# Sequence changes in a minibinder against a Cerambycidae helicase ATP-binding domain-containing protein

Target sequence: MLTLAELERDDKKIVEKFDVRVKDERYSKMLQTRKNLPAWNMKKDILNTINQSQVVVVSGETGCGKSTQVPQFILDEWISNYSKDSRHIEIVCTQPRRISAIGVAERVADERIENVGNTVGYQIRLESKVSSSTRLTFCTTGILLRRLEGEPTLPNVTHIIVDEVHERSEER

Starting minibinder sequence: EDRAERPRKRRIIIIAVFAEEVFDVPDEFADADGDRDSDDEPFEFYIVVLNILASNDISIDEFKRNAREIEIKSRS

The predicted pose of the binder on its target:
């Protein structure tokens, strides 16, 4: 387990690298496309609700940006506030299928002009791409449930996003 | 007010993201009196949430009181 000083050092590097990345024209082009997603119309409302409630239910049509944008809204808010309030963050987002966990992680990393395994990573059975710099992890539901068995309090996790709940229930 | 500055240290924020609109859900799932007949629809969601609640000493009553919903609308 990293010490507090090591965690803060990695946090600062993430924030500094992202401050440079947002000036990249590739990032700006991706951002323009992302802002057309319906989720962006609700970004402030989504973040306010998350900041005021321990439990939030987000719904919307397929393709509205729920899976790719909501985790990033949370992560980017943390980055923007870091100089004023250097809290730790760790976001775990479950997907019901292995290919979805990988695919969403790859899409999000691409939108951030990074390789998977940096700020954004994934974990599935027998394969993971994460590092000490990872703060947003996409995983299958089973990975999270096994983590809860080993670490019931999830000592460093601040946010859990359970994605696509109804589709998986109906598929059983 | 300011006395409630940040009581959420170590509290995990849980966000459930649903893939479909509630309006498109078949009425068979919605006709339960007290919603117990639809217990299969949120099965995985409830399993994850119940495990998190138990692991963090969060009561079911507190969970229900604190739940907030938000819908992403593509056009009003």
């Amino acid at each position: 387990m990293l010490t507090l000083a090591e965690l803060e050092r990695d946090d600062k590097k993430i924030v500094e690298k992202f401050d440079v990345r947002v000036k990249d024209e590739r990032y700006s082009k991706m951002l323009q496309t992302r802002k057309n997603l319906p989720a962006w119309n609700m970004k402030k409302d989504i973040l306010n609700t998350i900041n005021q409630s321990q439990v939030v239910v987000v719904s919307g049509e397929t393709g509205c940006g729920k899976s790719t944008q909501v985790p990033q809204f949370i992560l980017d808010e943390w980055i923007s506030n870091y100089s004023k309030d250097s809290r730790h963050i760790e976001i775990v987002c479950t997907q019901p299928r292995r290919i979805s966990a990988i695919g969403v992680a790859e899409r999000v990393a691409d939108e951030r002009i990074e390789n998977v395994g940096n700020t954004v990573g994934y974990q599935i059975r027998l394969e993971s791409k994460v590092s000490s710099s990872t703060r947003l992890t996409f995983c299958t539901t089973g990975i999270l449930l096994r983590r809860l068995e080993g670490e019931p309090t999830l000592p460093n996790v601040t946010h859990i996003i359970v994605d696509e709940v109804h589709e998986r229930s109906e598929e059983r | 007010e300011d006395r409630a500055e940040r009581p959420r240290k170590r509290r995990i924020i849980i966000i459930a993201v649903f893939a479909e609109e509630v309006f498109d859900v078949p009425d068979e799932f919605a006709d339960a009196d007290g919603d117990r007949d639809s217990d299969d629809e949120p099965f995985e969601f409830y399993i994850v949430v119940l495990n998190i609640l138990a692991s963090n000493d969060i009561s079911i009553d507190e969970f229900k009181r604190n739940a907030r919903e938000i819908e992403i609308k593509s056009r009003s």

Every structure and binding outcome described here is a computational prediction, not a measurement.

## 1. F45P

Binder F45, in the second helix, rests against target V162 and V165. F45P is a predicted gain for binding and becomes the baseline. The proline keeps V165 and adds target P96 and E164, while binder V49 takes over V162. Proline is often comfortable near the start of a helix, and its compact ring may let this one seat better.

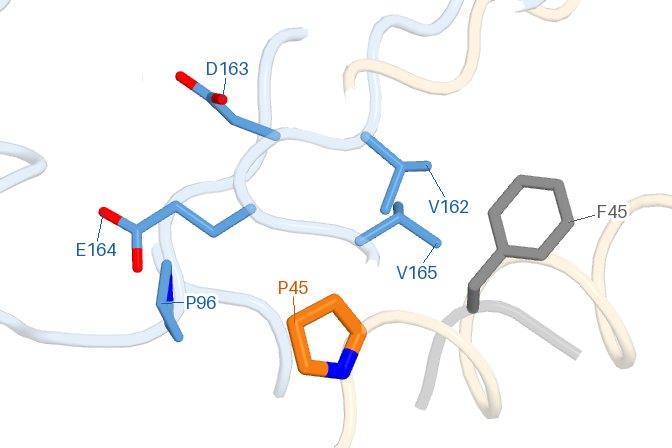
F45P beside target P96, V162, E164 and V165, with the old side chain gray, the new one orange and target residues blue. Dashes in these pictures mark polar contacts in a single prediction; only those that persist from model to model count as bonds in the text.

## 2. Y46W

Next along the helix, binder Y46 touches target V165 and hydrogen-bonds to E171. For the Y46W mutant, the predicted strength of binding persists, and the baseline stands. Tryptophan keeps V165 but loses the hydrogen bond, which suggests that the bond contributes little.

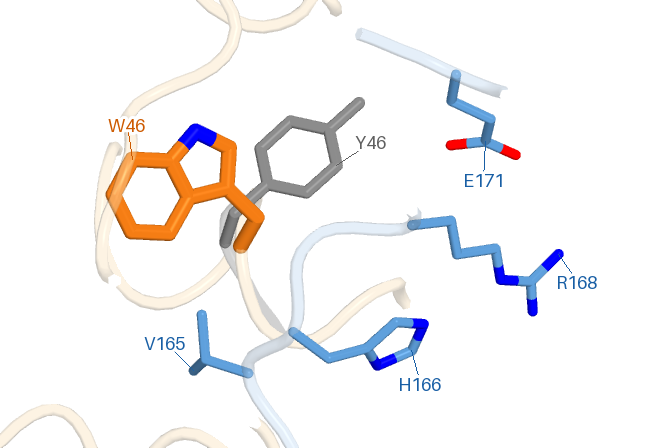
Y46W with target V165, H166, R168 and E171.

## 3. R11I

Binder R11, in the first strand, only grazes target Q54 and T158. R11I has a favorable predicted effect and is carried forward. The pose shifts: I11 lies against target H159 and forms backbone hydrogen bonds with T158 and I160, the partners of binder I13 in the starting design. The strand has thus slid by two residues, plausibly because a β-branched, nonpolar side chain suits this place in the sheet.

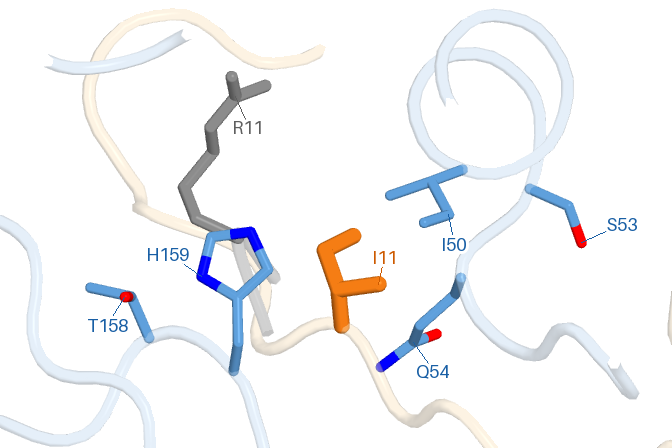
R11I near target Q54, T158 and H159, with the old binder laid onto the new pose.

## 4. I12L

Binder I12 pairs through its backbone with target Q54 and V56 and touches V55. The I12L mutant is predicted to underperform the baseline by a wide margin and is dropped. Leucine makes only glancing contacts, and binder R10 loses target Q54 and I160. Leucine's weaker preference for strands may loosen the pairing in this sequence context.

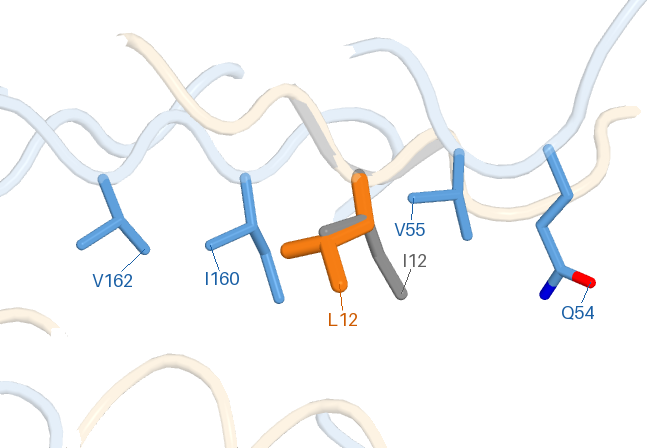
I12L with target Q54, V55, I160 and V162.

## 5. I13P/D40P/V48A

Binder I13 touches target I50 and I161 and pairs with I160 and V162. Binder D40, in a loop, forms a salt bridge with target R98, and the helical V48 meets target T141, L145 and V162. I13P/D40P/V48A is a predicted loss for binding and is not kept. In a shifted pose, P13 touches only I160, P40 trades the salt bridge for contact with P96, and A48 retains only L145. Proline lacks the amide hydrogen needed for strand pairing, but any of these changes could contribute.

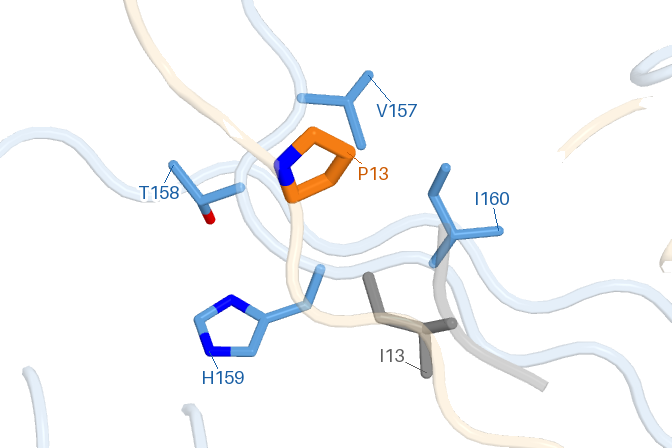
I13P near target T158, H159 and I160, with the old binder laid onto the new pose.

## 6. I12L/N51V/I52V

Binder I12 pairs with target Q54 and V56. In the second helix, binder N51 touches target L145, and I52 touches L144, L148 and I160. For this mutant, the computed strength of binding holds roughly steady, so the baseline is unchanged. V51 keeps L145, V52 keeps only I160, and L12 now preserves the pairing while reaching I160. The smaller residue at 52 may make room for leucine, although neither helix change is tested separately.

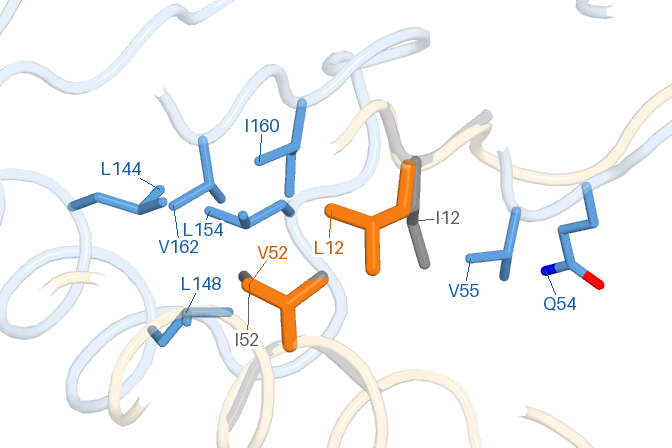
I12L and I52V among target Q54, V55, L144, L148 and I160.

## 7. I13T

Binder I13 sits against target I50 and I161, its backbone paired with I160 and V162. The predicted effect of I13T is strongly unfavorable, and it is discarded. T13 pairs with target T158 and I160 instead, returning the strand to its starting register. Threonine is still β-branched, so the likely problem is its smaller, polar side chain at a nonpolar site.

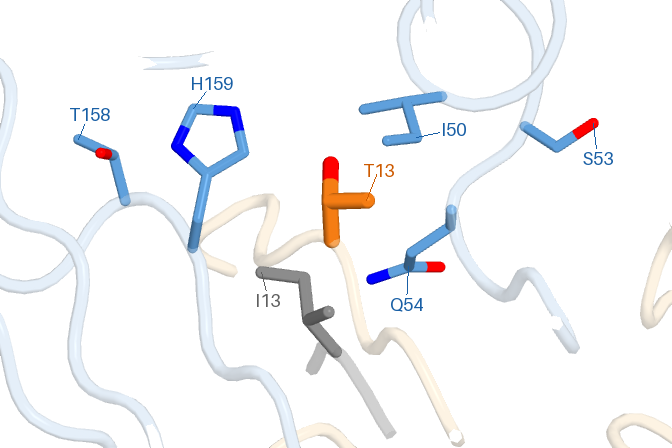
I13T near target I50, T158 and H159, with the old binder laid onto the new pose.

## 8. R10I/F18Y/L53D

Binder R10, just before the first strand, touches target L154 and I160 and hydrogen-bonds to Q54 and the backbone of T153, L154 and V157. Binder F18 and L53 only brush target S59 and V55, respectively. The mutant falls far below the baseline in predicted binding and is set aside. It cannot be placed reliably on the target, so no contacts explain the result. Losing the arginine's bonds or putting a charge in the helix could matter.

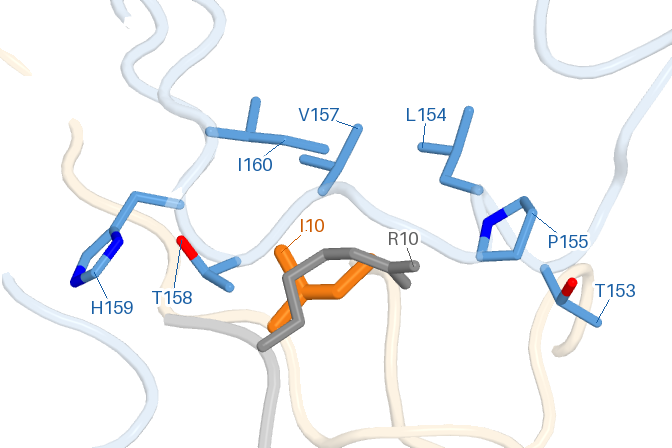
R10I with target T153, L154, V157 and I160.

## 9. R10Y/E41N/E69V

Binder R10 holds the target loop around L154. Binder E41, in a loop, touches target T140 and hydrogen-bonds to the backbone of G142, while E69, in the second strand, skims target V57. R10Y/E41N/E69V is a predicted gain for binding and becomes the baseline. Y10 gives up the hydrogen bonds and lies against target L154, V157, T158 and I160. N41 has no lasting contact, V69 remains marginal, and binder D39 and P42 reach target R98 and P96, respectively. An aromatic ring may suit the largely nonpolar patch, but the credit cannot be divided among the changes.

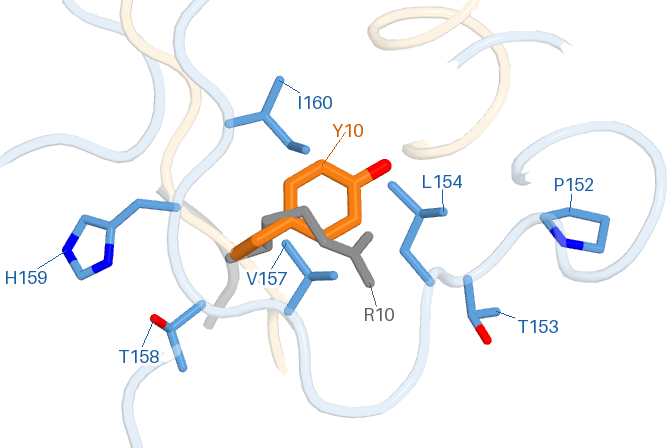
R10Y with target L154, V157, T158 and I160.

## 10. E5R

Binder E5, in the N-terminal loop, has no consistent contact with the target. For the E5R mutant, predicted binding stays about level, and the baseline remains. Arginine finds no partner either, which probably explains why reversing the charge matters so little.

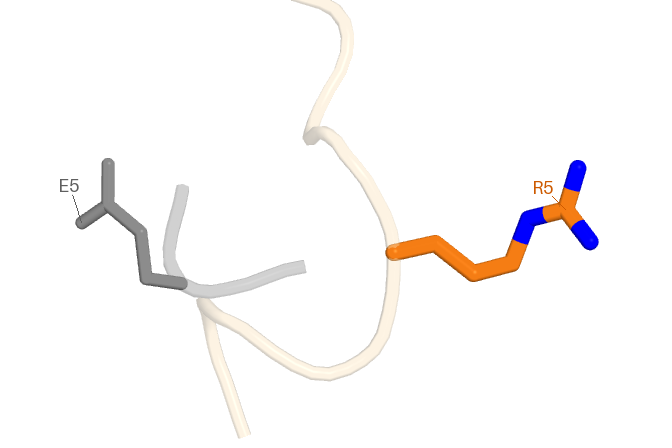
E5R, with the old binder laid onto the new pose and no target residue close enough to draw.

## 11. V17I

Binder V17, just past the first strand, touches target H166. V17I has no clear effect on modelled binding and is not adopted. Isoleucine meets the same histidine, and its extra carbon apparently adds nothing useful.

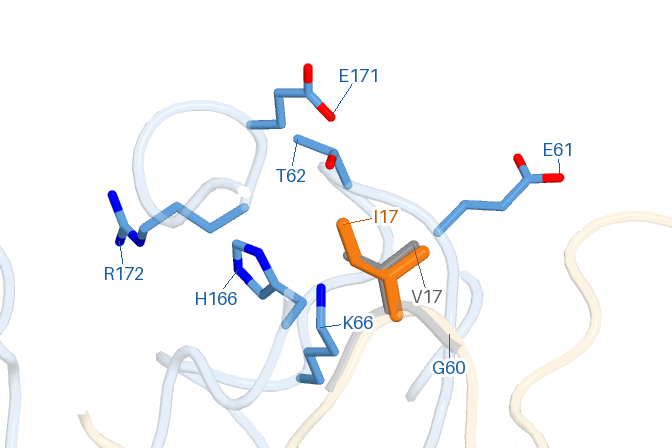
V17I with target G60, K66 and H166.

## 12. I12D

Binder I12 touches target V55 and pairs with Q54 and V56. Against the baseline, I12D is predicted to perform far worse, and it is dropped. The strand moves, leaving D12 only loosely near target T158 and H159, and binder Y10 loses target L154 and I160. Aspartate is a poor strand former, and its charge is probably costly beside V55.

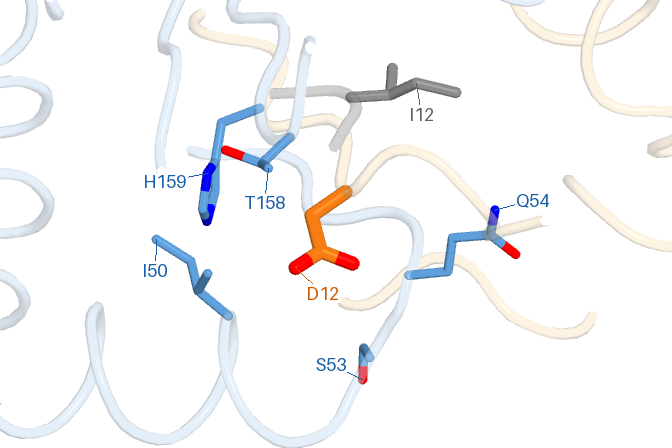
I12D near target Q54, T158 and H159, with the old binder laid onto the new pose.

## 13. I70V

In the second strand, binder I70 touches target M42, D45, I46 and V58 and pairs with V57 and S59. I70V is predicted to be binding-neutral, leaving the baseline in place. Valine keeps the pairing and I46, and picks up T49 while losing the other side-chain contacts. A smaller β-branched residue seems sufficient here.

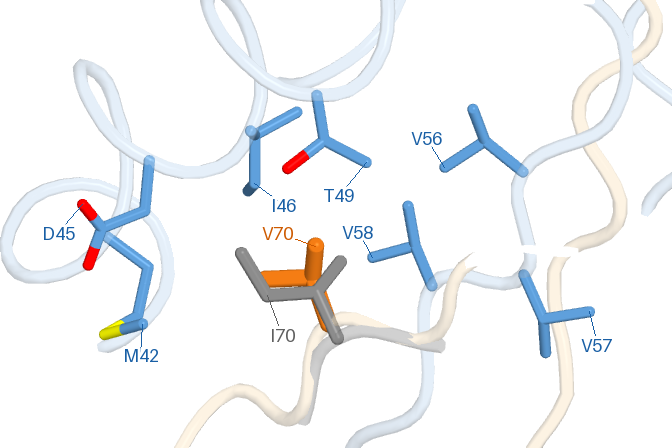
I70V with target M42, D45, I46, T49 and V58.

## 14. N51R

Binder N51 leans on target L145 from the second helix. For the N51R mutant, the expected strength of binding is little changed, and asparagine stays. Arginine also touches L145, as valine does in mutant 6, suggesting that this contact demands no particular chemistry.

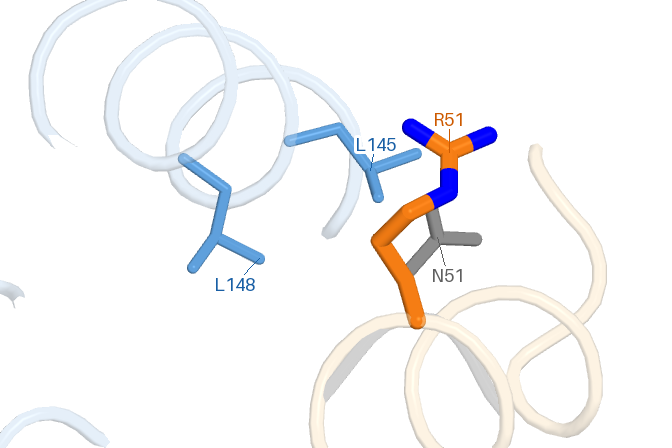
N51R with target L145 and L148.

## 15. E5R/I12D/F18N

Binder E5 has no stable partner, I12 pairs with target Q54 and V56, and F18 grazes target S59. The combination is strongly unfavorable in the prediction and is not kept. R5 remains free, N18 pairs with target V165, and D12 crosses over to pair with T158 and I160, hydrogen-bonding to H159. The strand is out of its baseline register despite these new bonds. I12D is the likeliest cause, since it produces a large predicted loss alone.

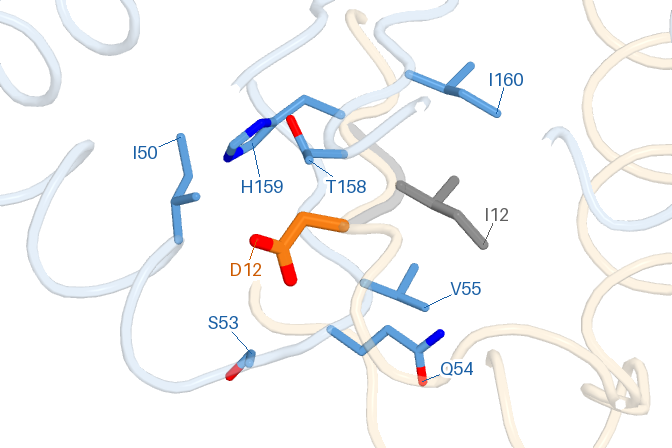
I12D with target I50, T158, H159 and I160.

## What the target asks of a binder

The best design is mutant 9, which carries F45P/R11I/R10Y/E41N/E69V. It is predicted to bind far better than the starting design, with a confidently modelled interface.

Final sequence: EDRAERPRKYIIIIIAVFAEEVFDVPDEFADADGDRDSDDNPFEPYIVVLNILASNDISIDEFKRNARVIEIKSRS

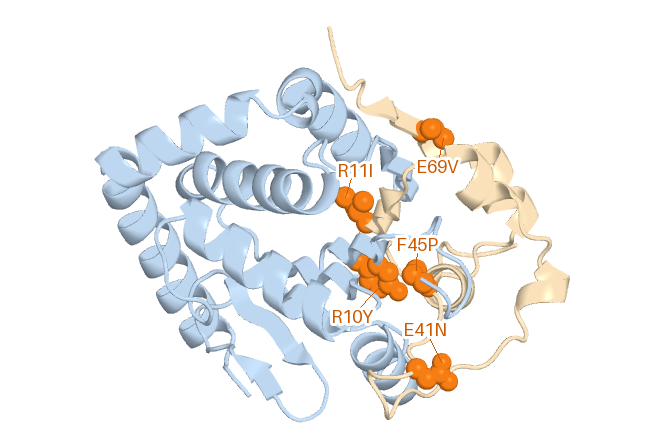
The final complex, with the target pale blue, the binder pale orange and side chains that differ from the start as orange spheres.

The predictions favor a binder that completes the target's β-sheet. Binder residues 11–16 run between target segments Q54–G60 and T158–V165, with isoleucine preferred at 11, 12 and 13. Tyrosine at binder position 10 covers target L154 and I160, though its benefit is seen only alongside other changes.

In the second helix, the models prefer proline to phenylalanine at binder position 45, while the nonpolar V48, V49 and I52 lie against the target surface formed by L145, I160 and V162. The second strand pairs with target V55–S59. It accepts isoleucine or valine at 70, and its I72, never varied, reaches target P38, M42 and I46. Binder positions 5, 17, 46 and 51 tolerate the alternatives tried.

The predictions argue mainly against disturbing the first strand: aspartate at 12, threonine and probably proline at 13, and leucine at 12 without accompanying changes in the helix.